Designing a minibinder against a plant leucine-rich repeat protein

Our target is a leucine-rich repeat-containing N-terminal plant-type domain-containing protein from Malvales, possibly just one domain of it.

Target sequence: MNGEIVRALNSIFQQWDVQAVDSWNTTGDPCSGSALSQDDSVFEDPSNNPAIRCDCSFNASTVCHITRLRIEGLDKRGELPEELLDLPYLTFLKIDLNFFSGPLPAFIGNMSRLGLLSVAHNIFHGSIPQELGNLKELYLLSFGNNNFSGTLPPELGSLVKLQQM

Starting binder sequence: DDDDDDTRYGIVIERDGNIWTVRIYVSDPDGDDEEVVFVVESDGDDIAEAEKKLEKFFKRASKAKNAEELAAIAKSLGLDSEIR

This is the structural model for those sequences.
Amino acid sequence: MNGEIVRALNSIFQQWDVQAVDSWNTTGDPCSGSALSQDDSVFEDPSNNPAIRCDCSFNASTVCHITRLRIEGLDKRGELPEELLDLPYLTFLKIDLNFFSGPLPAFIGNMSRLGLLSVAHNIFHGSIPQELGNLKELYLLSFGNNNFSGTLPPELGSLVKLQQM
Amino acid sequence: DDDDDDTRYGIVIERDGNIWTVRIYVSDPDGDDEEVVFVVESDGDDIAEAEKKLEKFFKRASKAKNAEELAAIAKSLGLDSEIR
Repeated sequence: MNGEIVRALNSIFQQWDVQAVDSWNTTGDPCSGSALSQDDSVFEDPSNNPAIRCDCSFNASTVCHITRLRIEGLDKRGELPEELLDLPYLTFLKIDLNFFSGPLPAFIGNMSRLGLLSVAHNIFHGSIPQELGNLKELYLLSFGNNNFSGTLPPELGSLVKLQQM
Repeated sequence: DDDDDDTRYGIVIERDGNIWTVRIYVSDPDGDDEEVVFVVESDGDDIAEAEKKLEKFFKRASKAKNAEELAAIAKSLGLDSEIR
């Protein structure tokens, strides 16, 4: 049982006023129910929103980590909290169609396992952070329909350096 | 006398195998919302050429003022681009 992972998820959900759904755990260990399925159609089911996915194969199958988080179209507000760094195995973060705000923080570049990062249709502002170039696993980056300004950082060109994956 | 400090950007970069699609949304408070779209494709498994084109594109794009300049940069790199 990953008490720190559960505390991080609960803190993120509290800050964003997000409630778990019945398809996965509404109390206790979030790595239960639909969160244990590796079937993409379960994770992507619109009624499973917010959705998480866990991988429980760690430490001889005694440890779970959250690998996916989707909170889409729920009219939520707030900024990206640093507790996202306490989910070190996160590969998929989609928070589209909300009212999330503030800048995209530099710490996003430390979420090095992200394959998909989508924050489209929110009210994020400020510069697109150069630290996105650190995300070597990315296959999809989507920032459309926000309020980003400044310049397009040249570091975005390094996102195609993932051939050894 | 070109005052475009309020230009806003959105971006989508997506990879599907050896194909990269780039969409850049350019929003100008003076009324024009435009989207520049182009595709970078590698020759089979040669991702290094795609990296070079995207690196050159984004290095030059930091100085672009509008969608037409972004499309011109893509064209200069041999990329077919559209403004929508």

Every structure and binding effect we discuss is a computed prediction, and none has been measured.

Mutant 1. With I11->M and I13->L in its first strand, the binder is predicted to bind more readily. Both positions keep their backbone hydrogen bonds, to target F143 and L141 respectively. I11 touched only F143, whereas M11 also reaches target L141 and L156, and the side chain at 13 shifts from L141 to target L159. Fuller hydrophobic packing probably helps, though we cannot credit either replacement alone. This becomes the current lead.

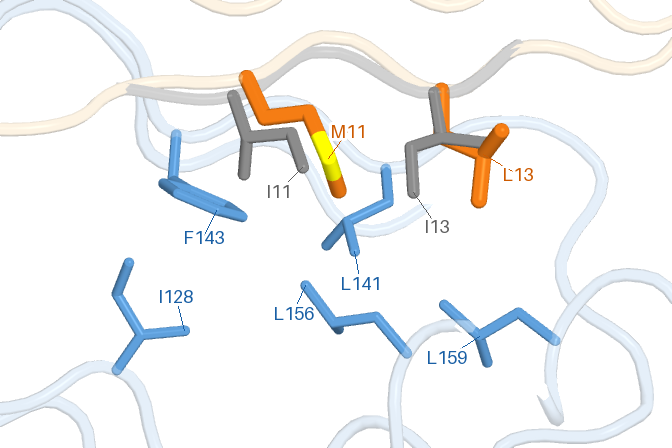
I11->M and I13->L near target L141, F143, L156 and L159, with old side chains gray, new ones orange and target residues blue. Only one of the repeated predictions is pictured each time, with dashes for its possible hydrogen bonds; the text goes by what most predictions agree on, which may be fewer bonds.

Mutant 2. For predicted binding, L13->M is neutral. Methionine, like leucine, rests against target L159 and keeps the backbone bond to L141, so either nonpolar side chain seems to serve. We keep L13.

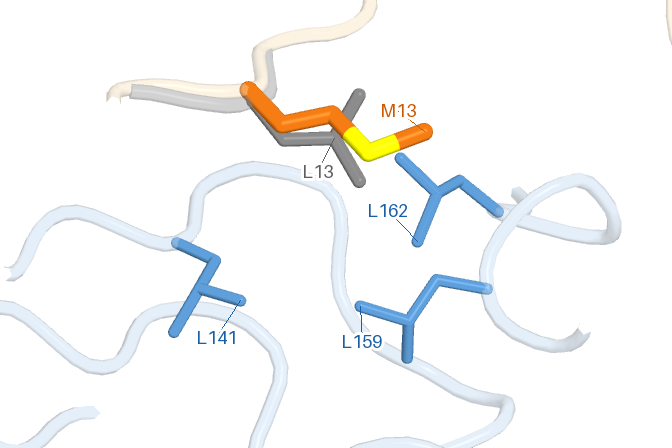
L13->M with target L141, L159 and L162.

Mutant 3. The computed verdict on E51->W is that binding worsens. In the binder's first helix, E51 lies against target V160 and K161 and hydrogen-bonds to the backbone of L162. Tryptophan touches all of these but loses the hydrogen bond. A bulky, uncharged ring may suit this spot beside a lysine less well than a flexible acid. E51 stays.

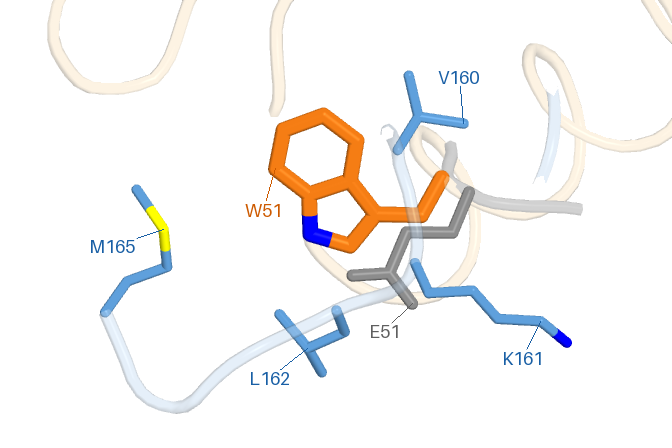
E51->W with target V160, K161, L162 and M165.

Mutant 4. Carrying T7->V and L54->M, the binder is expected to bind as before. Loop position 7 only grazes the target around S149 and G150 either way, and in the first helix methionine takes over leucine's contact with target V160, one hydrophobic side chain for another. Neither replacement is kept.

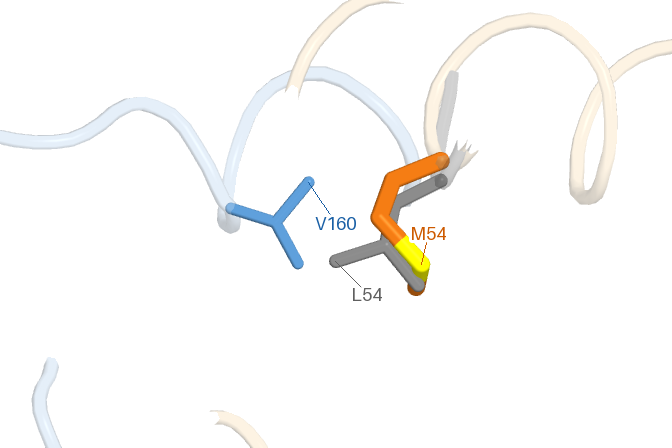
L54->M beside target V160.

Mutant 5. For binding, D5->S is modelled as neutral. The binder's loop aspartate just brushes target S149, and serine finds no lasting partner, so there is apparently little at stake here. The current lead stands.

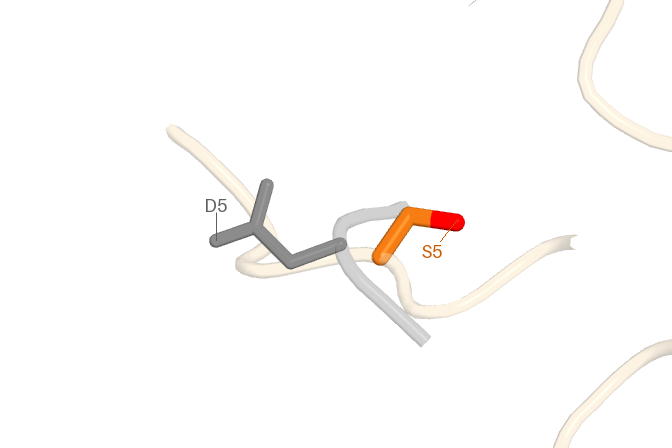
D5->S, with no target residue near enough to draw.

Mutant 6. The prediction for R8->Q with F58->Q is much worse binding. In the current lead, first-strand R8 lies against target N147 and F148, while F58 in the first helix covers target P154, L156 and G157. The mutant cannot be placed reliably, so we have no new contacts to read. Losing an aromatic ring over that nonpolar patch is a plausible cause, but this pair cannot establish it. We keep neither.

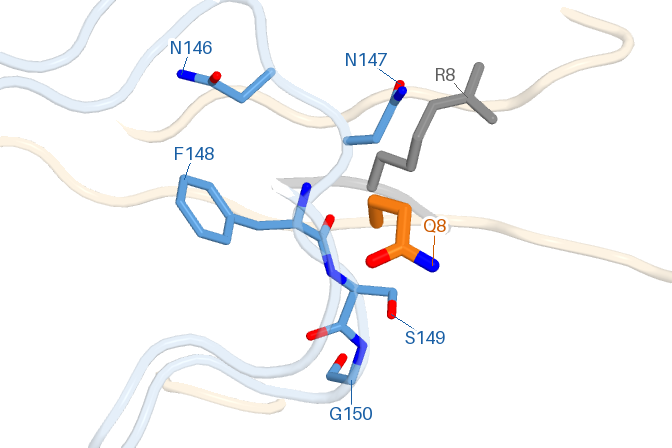
R8->Q, laid onto the current lead's pose, with target N147, F148 and S149.

Mutant 7. Given M11->N and L54->H, the binder is predicted to bind far less readily. M11 sits among target L141, F143 and L156, and L54 meets target V160; the mutant has no dependable bound arrangement. Both replacements bring polar groups to greasy surfaces, where shedding water is likely to be costly, and either could be responsible. Both are dropped.

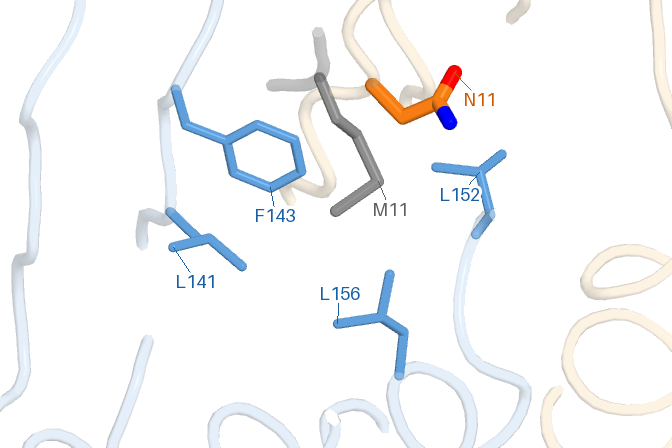
M11->N, overlaid on the current lead's pose, with target L141, F143, L152 and L156.

Mutant 8. For computed binding, R8->K is neutral. Lysine keeps the contact with target N147 and trades F148 for S149. Another long, positive side chain can evidently stand in for arginine, but without a gain, so R8 remains.

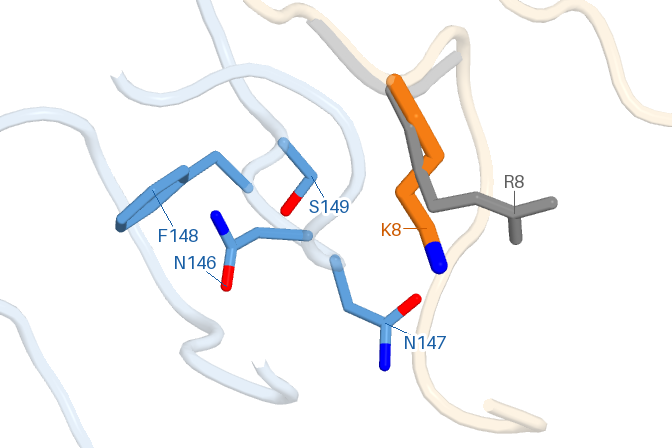
R8->K with target N147, F148 and S149.

Mutant 9. The modelled verdict on R8->Q with R15->D is that binding worsens. Q8 touches target N147 and F148 just as arginine does. At the far end of the strand, D15 keeps the backbone bond to target Y139 but loses R15's side-chain contacts with Y139 and L162, which suggests that aspartate is too short. Notice that Q8 allows a bound pose here, turning suspicion in mutant 6 toward F58->Q. We retain both arginines.

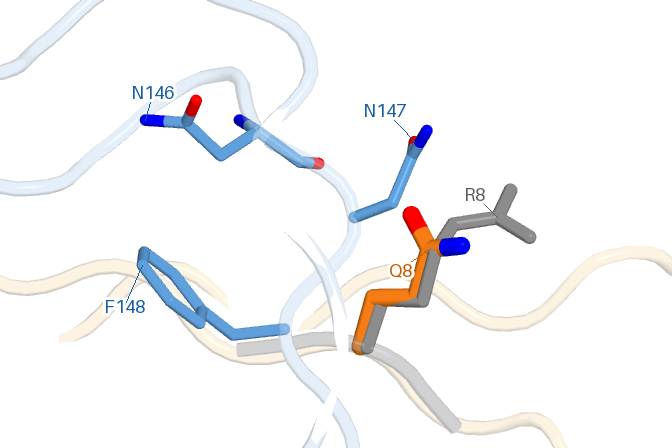
R8->Q with target N146, N147 and F148.

Mutant 10. With R8->G and A61->L, the binder is expected to bind far less readily. L61 meets target L152, which alanine hardly reached. But G8 gives up target N147 and only skims F148, and the binder loses Y9's backbone bond to F148, I24's contact with L152 and R15's with L162. Glycine may loosen the strand, leucine may crowd its neighbours, or both. Neither is carried forward.

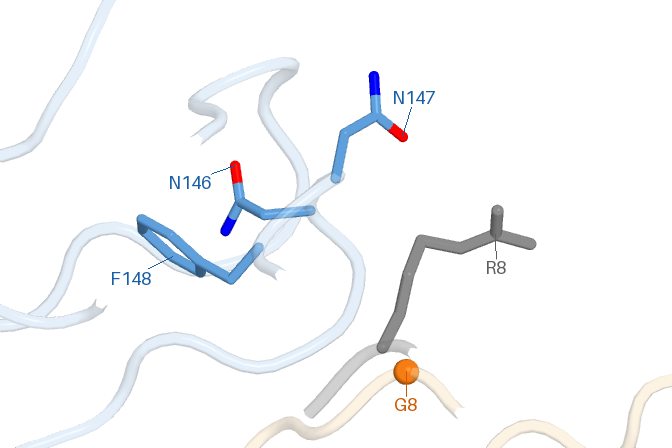
R8->G with target N146, N147 and F148.

Mutant 11. For predicted binding, E55->Q with K59->A is neutral. In the first helix, Q55 still touches target G157 but gives up the salt bridge to target K161, while position 59 remains at the fringe of target P154. Binder E51 also loses its hydrogen bond to L162. These polar links seem dispensable, so that lost bond alone may not explain mutant 3. The current lead is unchanged.

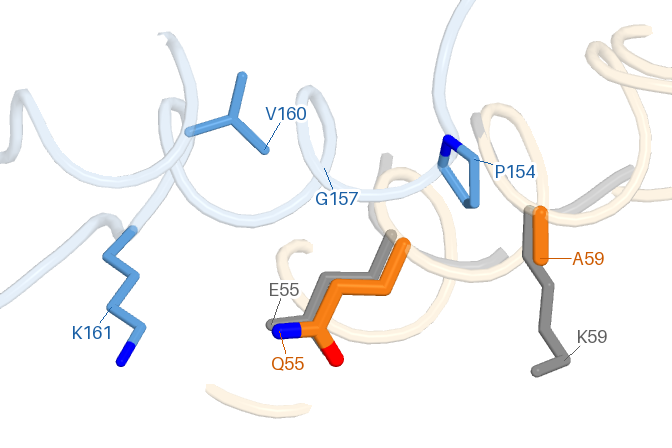
E55->Q and K59->A with target P154, G157, V160 and K161.

Mutant 12. The computed verdict on L13->K is that binding worsens sharply. Leucine nestles against target L159 while its backbone pairs with L141; with lysine, no trustworthy complex emerges. Since methionine is tolerated here, the likely problem is burying a charge among the target's leucines. L13 stays.

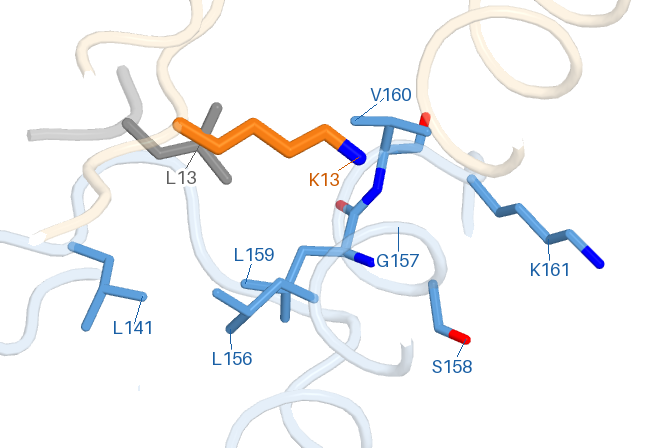
L13->K, laid onto the current lead's pose, with target L141, L156, L159 and V160.

Mutant 13. Bearing Y9->W, the binder is predicted to bind more readily. In the first strand, Y9 lies against target G150 and L152. Tryptophan keeps L152 and the backbone bond to F148, reaches target I128 and S149, and hydrogen-bonds to the backbone of G150. Its broader ring and NH donor probably suit this loop, outweighing the loss of binder E51's bond to L162 and E55's contact with G157. With W9 joining M11 and L13, this becomes the current lead.

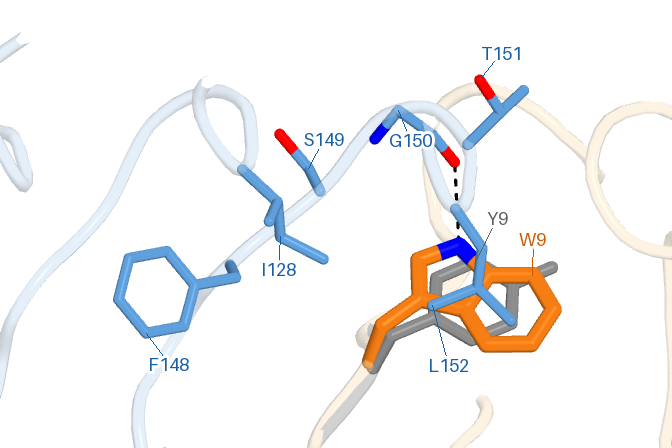
Y9->W with target I128, F148, S149, G150 and L152.

Mutant 14. For binding, I19->T is modelled as neutral. Neither residue at this second-strand position holds a stable contact with the target. A few contacts appear elsewhere, including binder I47 with target L162, but they bring no clear benefit. We keep I19.

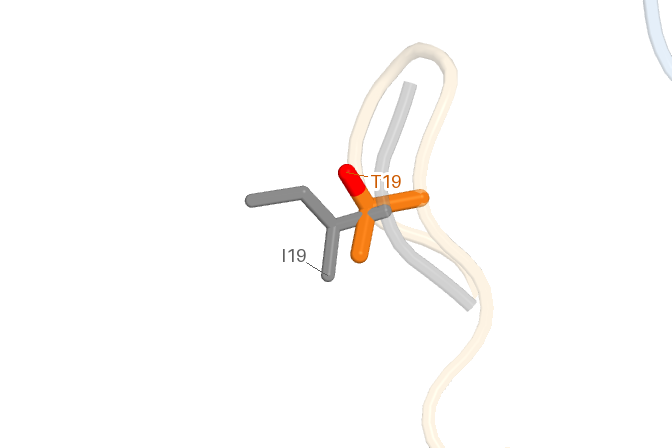
I19->T, with no target residue close enough to show.

Mutant 15. The prediction for R15->Y with S62->M is worse binding. In the current lead, R15 both touches target L162 and hydrogen-bonds to its backbone. Tyrosine keeps the strand's bond to target Y139 but leaves L162 for Q163. In the first helix, M62 touches target P154 as serine does. Losing L162 echoes mutant 9, although position 15 is changed alone in neither. Both replacements are dropped.

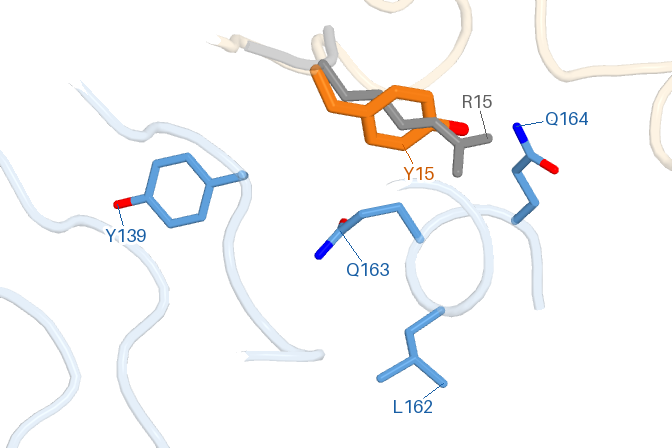
R15->Y with target Y139, L162, Q163 and Q164.

Mutant 16. With M11->Y and F58->H, the binder is expected to bind far less readily. M11 fits among target L141, F143 and L156, and F58 covers L156 and G157; the mutant's position on the target is left uncertain. A rigid tyrosine may not fit where methionine bends, and histidine may be too polar, but we cannot separate the effects. M11 and F58 remain.

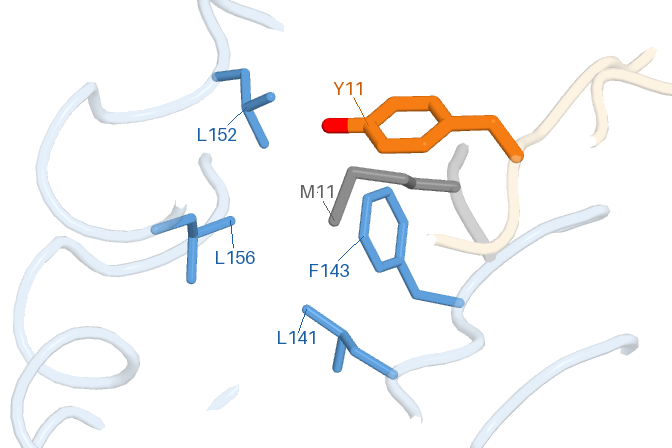
M11->Y, overlaid on the current lead's pose, with target L141, F143, L152 and L156.

Mutant 17. For computed binding, V12->T with G17->K is neutral. In the first strand, threonine keeps valine's contact with target S142 and adds a hydrogen bond, which may merely replace one to water. Loop residue G17 is only just within reach of target Q164, and lysine makes no persistent contact. Neither is kept.

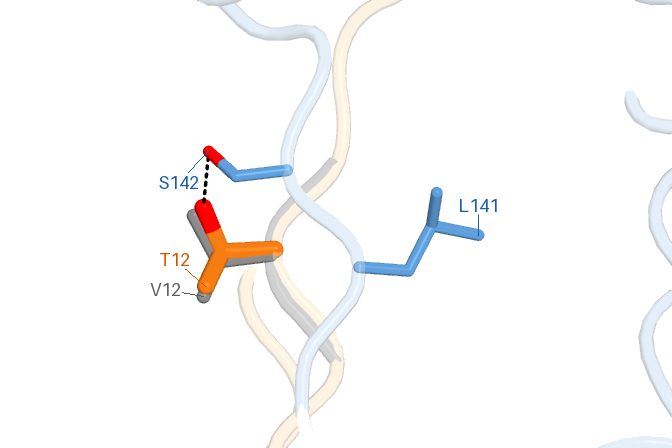
V12->T with target L141 and S142.

The best design overall is therefore mutant 13, which carries Y9->W, I11->M and I13->L. It has a confidently modelled interface and is predicted to bind far better than the starting design.

Final binder sequence: DDDDDDTRWGMVLERDGNIWTVRIYVSDPDGDDEEVVFVVESDGDDIAEAEKKLEKFFKRASKAKNAEELAAIAKSLGLDSEIR

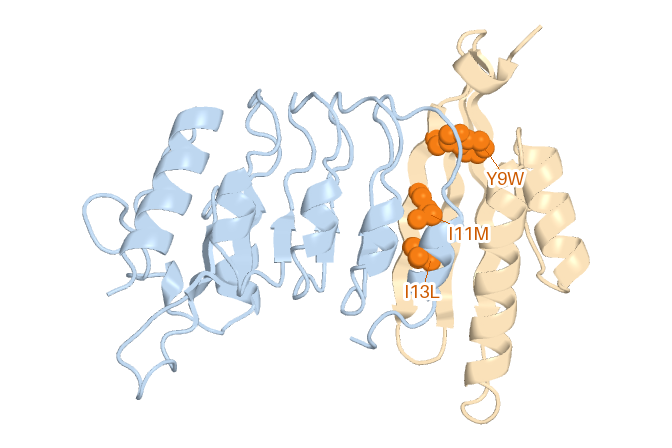
The final complex, with the target pale blue, the binder pale orange and the side chains that differ from the start as orange spheres.

So what does this target want? The predictions favor a binder strand whose positions 9, 11, 13 and 15 pair through the backbone with target F148, F143, L141 and Y139. Along it, they favor tryptophan at 9, reaching target I128, G150 and L152; a flexible hydrophobe such as methionine at 11, among L141, F143 and L156; and leucine or methionine at 13, against L159. Arginine or lysine serves at 8, and arginine appears best at 15, where it reaches target L162.

On the binder's first helix, they favor phenylalanine at 58 over target L156 and G157, leucine or methionine at 54 against V160, and glutamate over tryptophan at 51. Binder positions 5, 7, 12, 17, 19, 55 and 59 tolerate the replacements we tried, without gain.

The clearest thing to avoid is a charge such as lysine at 13. The predictions also argue against more polar residues at 11, 54 and 58, glycine at 8 together with leucine at 61, and aspartate or tyrosine at 15, though those warnings all come from paired replacements.